Tuning a nanobody against a putative acyltransferase

The target was a putative acyltransferase from Ornithobacterium rhinotracheale.

Target sequence: MRKVLFIPAKTTYLLRNEILRPGLPIESVHFDGDLAAGTFHLGVFVDDTLACVGSFMLSEFNGTPAYQLRGMATHEKFQQQGLGRLLMEKAEKIVFANDIKSIWCNAREIAVPFYTKLGYHTHGDFFMIEGVGNHVVMAKDL

Starting nanobody, numbered sequentially along the chain: EVQLVESGGGLVQAGGSLRLSCVASGITIRKNVMAWYRQPPGNERDWVATIAGGLSDYADSVKGRFTVSRDNAKNTLYLQMNSLEPEDTATYYCWDMTNEIWGQGTLVTVSS

Here is the predicted structure of the unmutated complex.
């Protein structure tokens, strides 16, 4: 059984560390804004196992209120099974219910096809984030 | 001082209704993910309901019977509980999931 649930920030830390910050101290996965007003975190559970996480923080995009997606991570054993799509679909409903009309992220180059299939579009050029790799801004109007 | 204070618990017969309140002070809950949990006697806390903005989620055991809501002007979270069953007997806790802060709980006893 697959469920998408709200989770506290600390529940995201293990997957953030394993997938996004491998070999780095656990403190490196504590993001600014994790406890800020308006922030929410989602987890996708497969038979009570946490398989995918994502975090959404109030921000702006092109001068308009938006949510920034950060810390999207899917456990290696559960990749390619549509869990990221389930998470994003629920997140889009939450964001829309809060009268916010867009989500944006700094997408890793390898993840661009995933976000494109969900209706996100690139904005601007690729840029390097030291220690992480090439990224591009992607956004979707809801 | 940041506090969440639950109230509205009590003794009720099966089939009855109660409304629980959770009043927040020291924080504003409007933008936060808020939840209700319950702890049956001798058991661990179980998730009941979550509200984030205009969207609410419920545990399967309470769907259709319980409704979570909030009044932002009063900085208060509510749980409307209808068609209560003896299995709903528990201490009910309010949780600000965004700030990771718990209330102290209010006891609900459902008699057959």

Every structure and outcome described here came from computation, not from experiment.

The first variant combined T to V at position 50, G to Y at position 53 and E to Q at position 100, and I read the prediction as a large loss for binding. In the starting template, the binder's T50 had packed on target F6, G53 had grazed target N98, and E100 had rested against target P8, K10 and L35. The variant could not be placed reliably on the target, so no single mutation could be blamed.

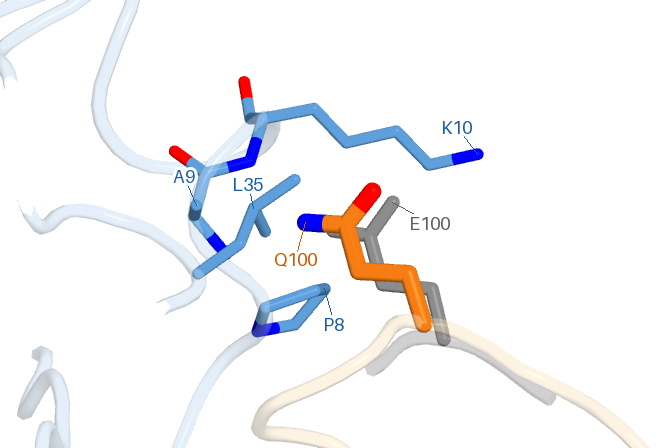
E to Q at position 100, with the old side chain in gray, the new one in orange and target P8, A9, K10 and L35 in blue. Each close-up shows one of several predicted models, with close polar atoms joined by dashes; the discussion ignores those that don't recur across predictions.

The variant with M to L at position 97 lost predicted affinity. Methionine in this CDR3 position had lain across target F6, I7 and P8, while leucine kept F6 and I7 but let go of P8. Both are hydrophobic, so leucine's shorter reach was the likely cost in this template.

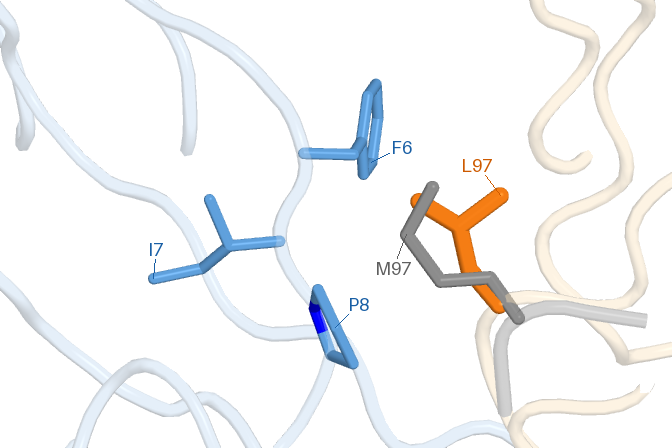
M to L at position 97, beside target F6, I7 and P8.

The binder bearing K to S at position 31 and T to Y at position 98 was predicted to engage far less tightly than the template. Its K31 had packed on target A37 and L58 and shared a backbone hydrogen bond with G38, while its T98 had bonded to the backbone of target T39. No dependable complex emerged to show which change mattered.

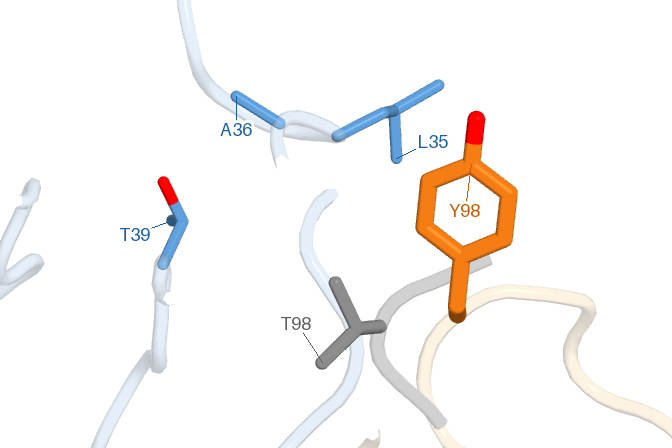
T to Y at position 98, near target L35, A36 and T39.

Compared with the template, N to M at position 32 came out about equivalent in the model. This CDR1 asparagine had only brushed target A37 and G38. Methionine packed on A37, but the binder's T98 lost its hydrogen bond to target T39, so a gain and a loss may have cancelled. The template stayed unchanged.

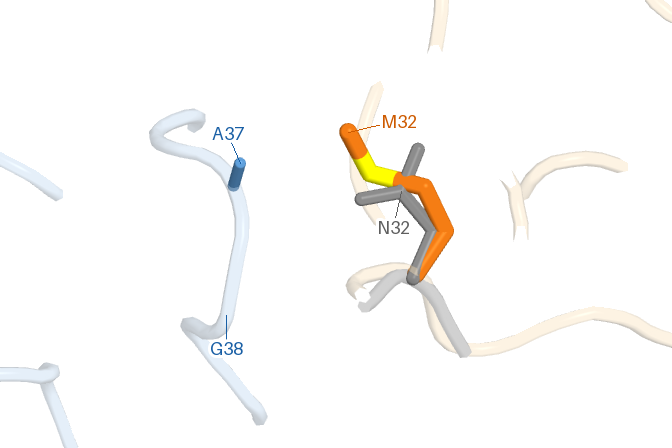
N to M at position 32, next to target A37 and G38.

The form with V to A at position 33 and T to N at position 50 performed far worse than the template in the prediction. Both original residues had packed on target F6, and V33 also on target F40. Smaller or more polar side chains might cover these aromatic rings poorly, though there was no trustworthy pose to confirm it.

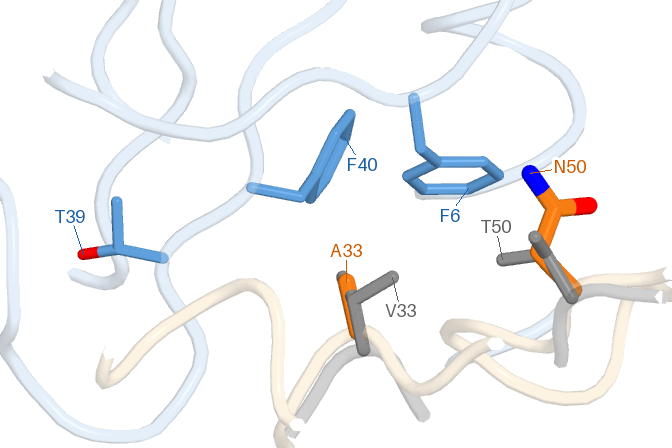
V to A at position 33 and T to N at position 50, with target F6, T39 and F40.

By the calculation, D to G at position 57 appeared to compromise binding severely. The CDR2 aspartate had formed a salt bridge with target K90, and without it the binder found no convincing position. That suggested an important charge pair, although glycine may also have loosened the backbone.

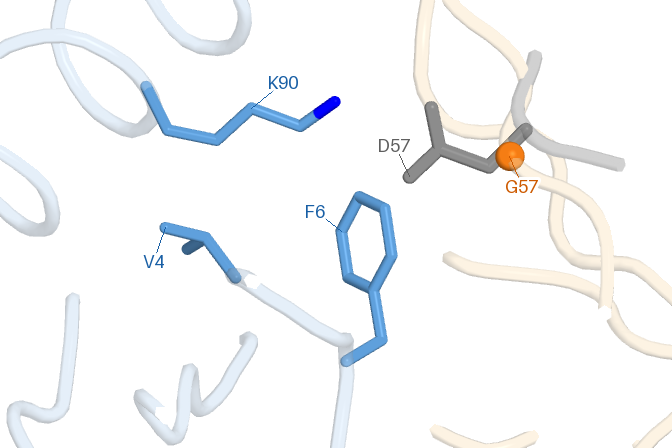
D to G at position 57, near target V4, F6 and K90.

Pairing D to F at position 57 with M to E at position 97 was, as I saw it, a heavy loss for predicted binding. It removed the acid that paired with target K90 and put a charge where methionine had met the nonpolar target residues F6, I7 and P8. Either could have hurt, and the complex was too uncertain to tell.

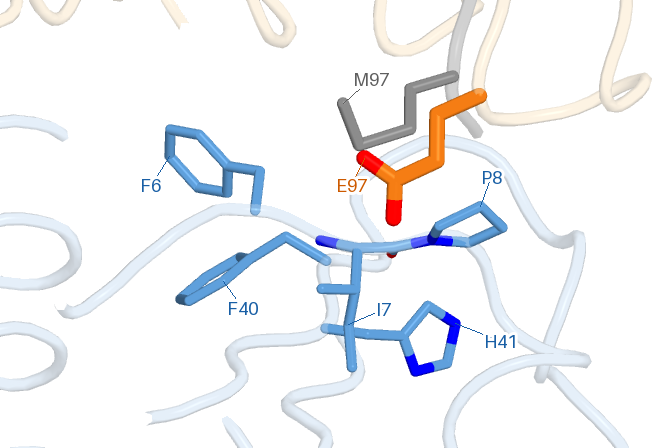
M to E at position 97, among target F6, I7, P8, F40 and H41.

The variant with G to K at position 54 and T to N at position 98 gained predicted affinity and became the template. Where glycine had hardly reached the target, K54 packed on target A97, made a backbone hydrogen bond to target N98 and formed a salt bridge with target D99. The binder's own N98 kept threonine's bond to the target T39 backbone and added one to A36, a role well suited to an amide. Binder L55 also gained contact with target F6. Neither mutation could be credited alone.

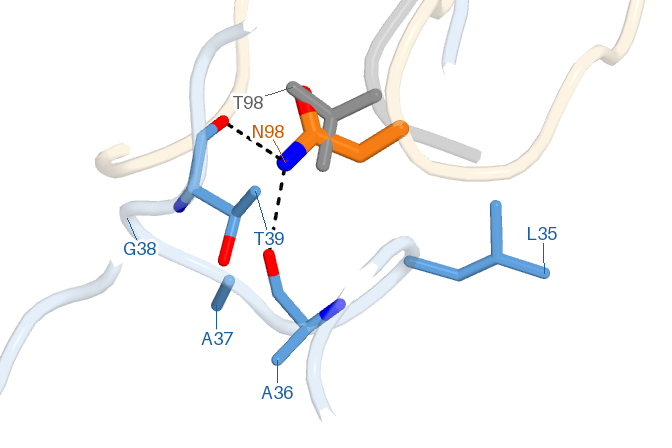
T to N at position 98, along target L35 through T39.

With L to F at position 55, the binder was predicted to engage more tightly than the template, and the mutation was carried forward. Leucine had packed on target F6, K93 and I94, and phenylalanine extended that to K90 and A97. The broader ring probably filled the space between the target's strand and helix better. Elsewhere, binder E100 gained a salt bridge with target K10, while binder K54 stopped packing on A97.

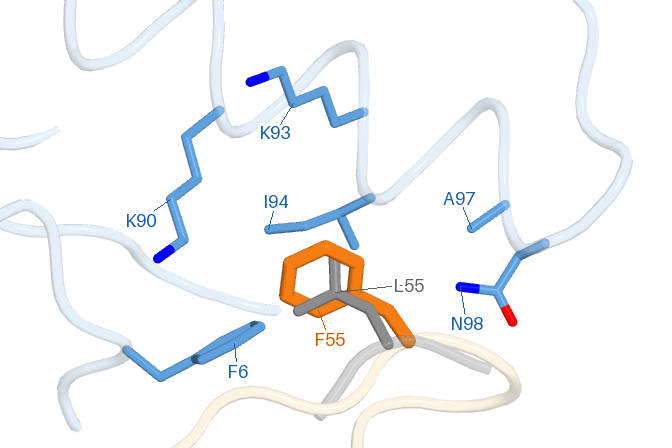
L to F at position 55, with target F6, K90, K93, I94 and A97.

Set against that template, K to S at position 31, V to W at position 33 and T to W at position 50 together computed as far worse. Serine gave up the contacts with target A37 and G38. Both tryptophans packed on target F6, with W33 also reaching I94 and W50 reaching K90, and binder D46 and M97 picked up target K3 and F40, respectively. However, binder F55 lost target F6, M97 lost target I7, and binder N98 lost its bond to target A36. The bulky rings may have displaced contacts that already fitted well.

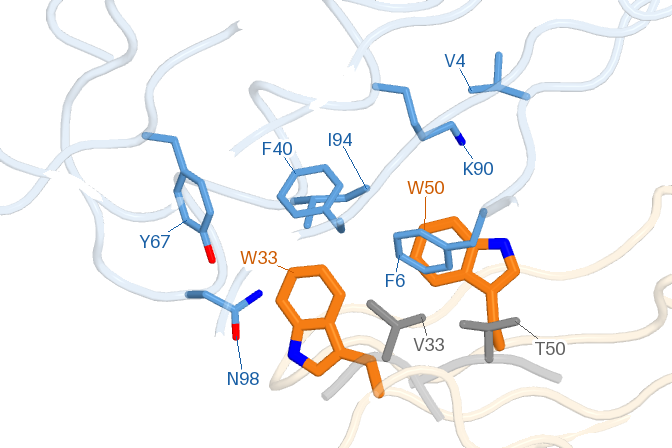
V to W at position 33 and T to W at position 50, with target F6, F40, K90 and I94.

The form carrying A to L at position 52, M to L at position 97 and E to D at position 100 performed better in the model and became the template. L52 kept alanine's contacts with target F6 and N98 and added F40. L97 and D100 both gave up target P8, though D100 held the salt bridge with K10. Since L97 alone had fared worse earlier, fuller hydrophobic packing at position 52 was a plausible source of the gain, but no variant isolated it.

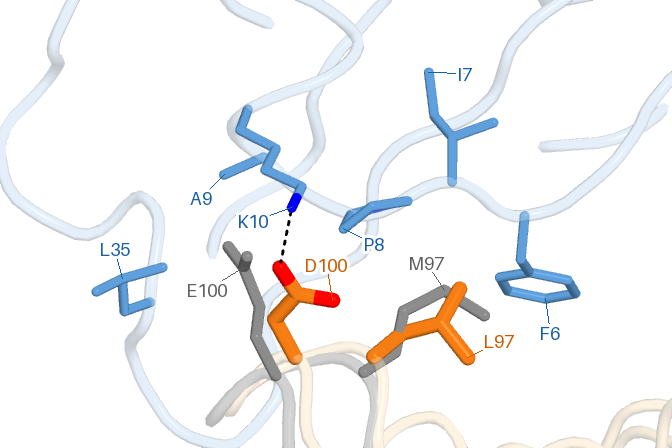
E to D at position 100 and M to L at position 97, near target F6, I7, P8 and K10.

According to the model, K to E at position 54, D to F at position 57 and L to E at position 97 appeared to weaken binding greatly. The old side chains had supplied salt bridges to target D99 and K90 and packing on target F6 and I7. No credible pose remained, echoing the earlier variant that carried F57 and E97.

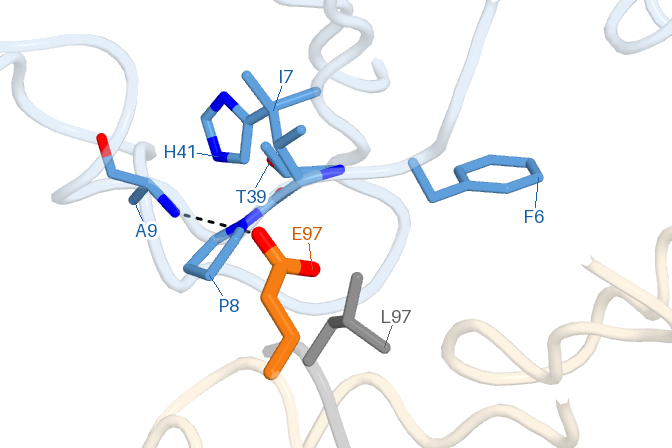
L to E at position 97, beside target F6, I7, P8 and H41.

To my eye, N to D at position 32, T to E at position 50 and G to D at position 53 amounted to a non-event for predicted binding. D32 still only skimmed target A37, and D53 packed on target N98. E50 stayed on target F6, bonded to its backbone and formed a salt bridge with target K90. These added contacts did not explain the flat result, and the mutations were not kept.

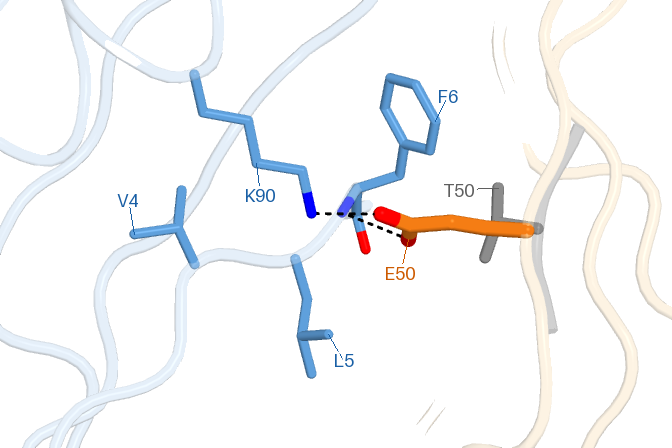
T to E at position 50, with target V4, L5, F6 and K90.

The variant with T to L at position 50 and N to G at position 98 lost a great deal of predicted affinity. Leucine still packed on target F6, but glycine dropped the hydrogen bonds to target A36 and T39 and merely grazed L35. Binder W47 also came off target L5, and F55 off target K93. Lost anchoring, extra bulk at position 50, or both may have shifted the binder.

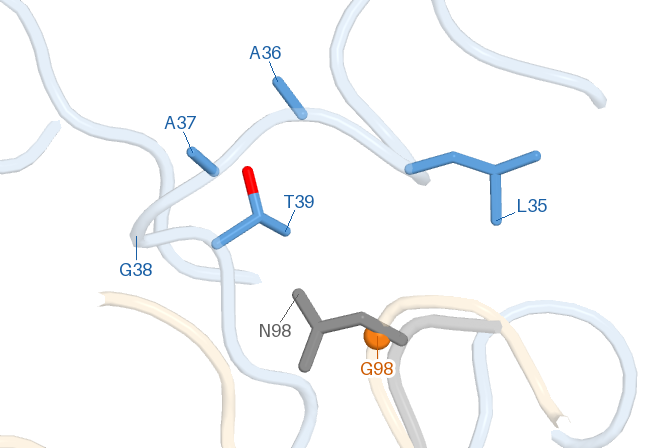
N to G at position 98, along target L35 through T39.

The binder bearing W to Y at position 95 and D to N at position 100 was expected to engage about as tightly as the template, which it did not replace. Tyrosine scarcely reached target P8, where tryptophan had packed, and asparagine stayed against target K10 without the salt bridge. Neither of the weakened contacts seemed essential.

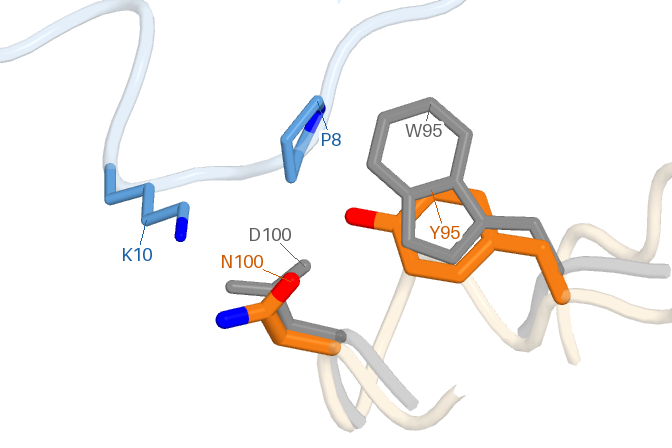
D to N at position 100 and W to Y at position 95, beside target P8 and K10.

Relative to the template, K to E at position 54, N to R at position 98 and D to E at position 100 gave a worse prediction. E54 lost the salt bridge with target D99, while E100 kept the one with target K10 and regained P8. R98 packed on target L35, A36 and A37, but traded the backbone bonds to A36 and T39 for one to L35. That trade, or an acid near D99, may have been the cost.

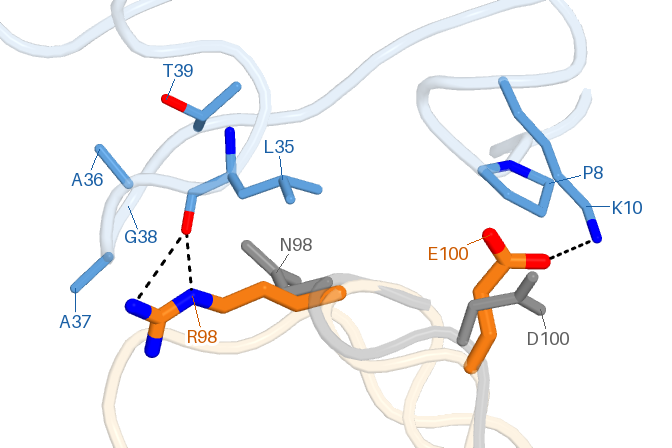
N to R at position 98 and D to E at position 100, with target P8, K10 and L35 through T39.

The form with K to S at position 54 performed on a par with the template in the model and was not adopted. Serine kept the backbone hydrogen bond to target N98 but lost the salt bridge with target D99. That charge pair therefore seemed to add little, as is common for salt bridges exposed to water.

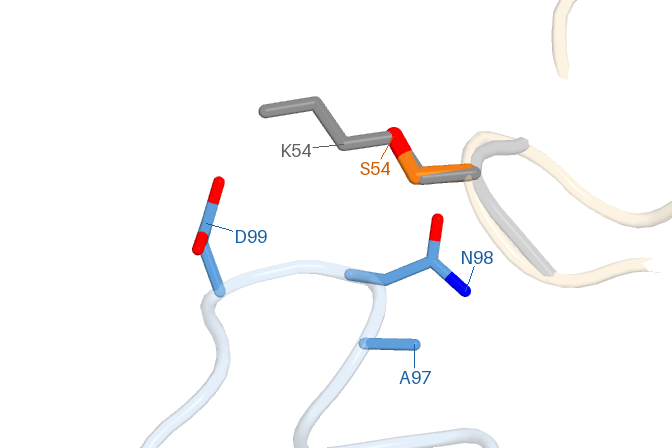
K to S at position 54, near target A97, N98 and D99.

In the calculation, K to R at position 31 appeared neutral, and lysine stayed. Arginine made the same contact with target A37 and the same backbone hydrogen bond with G38. A bond between backbones needs no particular side chain, which probably helped this conservative swap.

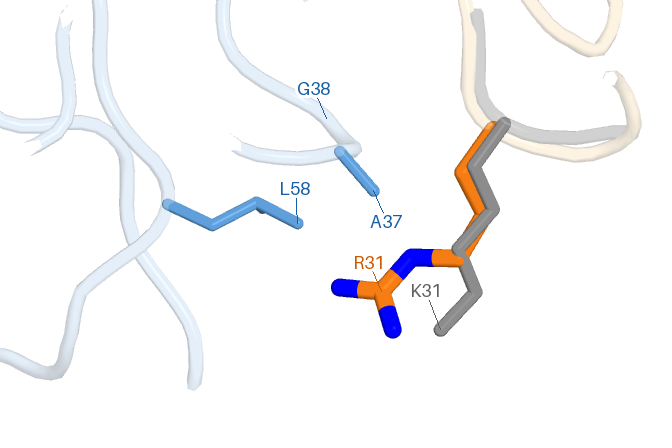
K to R at position 31, with target A37, G38 and L58.

The best design overall carried A to L at position 52, G to K at position 54, L to F at position 55, M to L at position 97, T to N at position 98 and E to D at position 100. It was predicted to bind far better than the start, with a confidently modelled interface.

Final sequence: EVQLVESGGGLVQAGGSLRLSCVASGITIRKNVMAWYRQPPGNERDWVATILGKFSDYADSVKGRFTVSRDNAKNTLYLQMNSLEPEDTATYYCWDLNNDIWGQGTLVTVSS

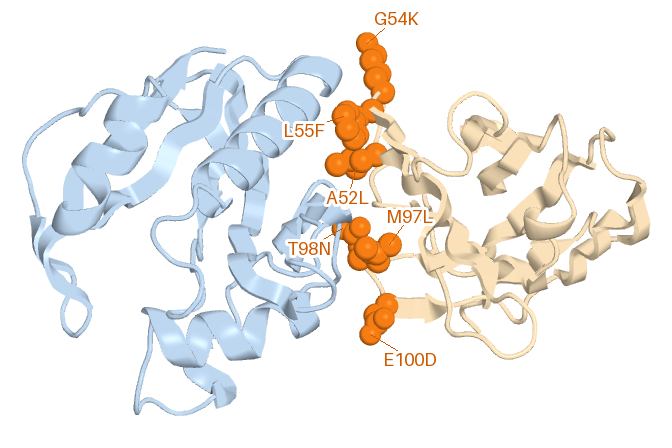
The whole final complex, with the target in pale blue, the binder in pale orange and side chains that differ from the start as orange spheres.

Taken together, the predictions favored a binder that surrounded target F6 with snug, mostly hydrophobic side chains: V33, T50, L52, F55 and leucine or methionine at position 97. The aromatic ring at position 55 was the only gain traced to a single mutation. Around that core, they favored aspartate at binder position 57 to pair with target K90, and a small hydrogen-bonding residue such as asparagine at binder position 98 to meet the backbone of target A36 and T39.

The model was more forgiving at binder positions 31, 32, 54, 95 and 100, and the salt bridges to target D99 and K10 looked optional. It disfavored removing D57 and, on evidence from combined mutations only, an acid at position 97, alanine at position 33, tryptophans at positions 33 and 50, and glycine or a bulky residue at position 98.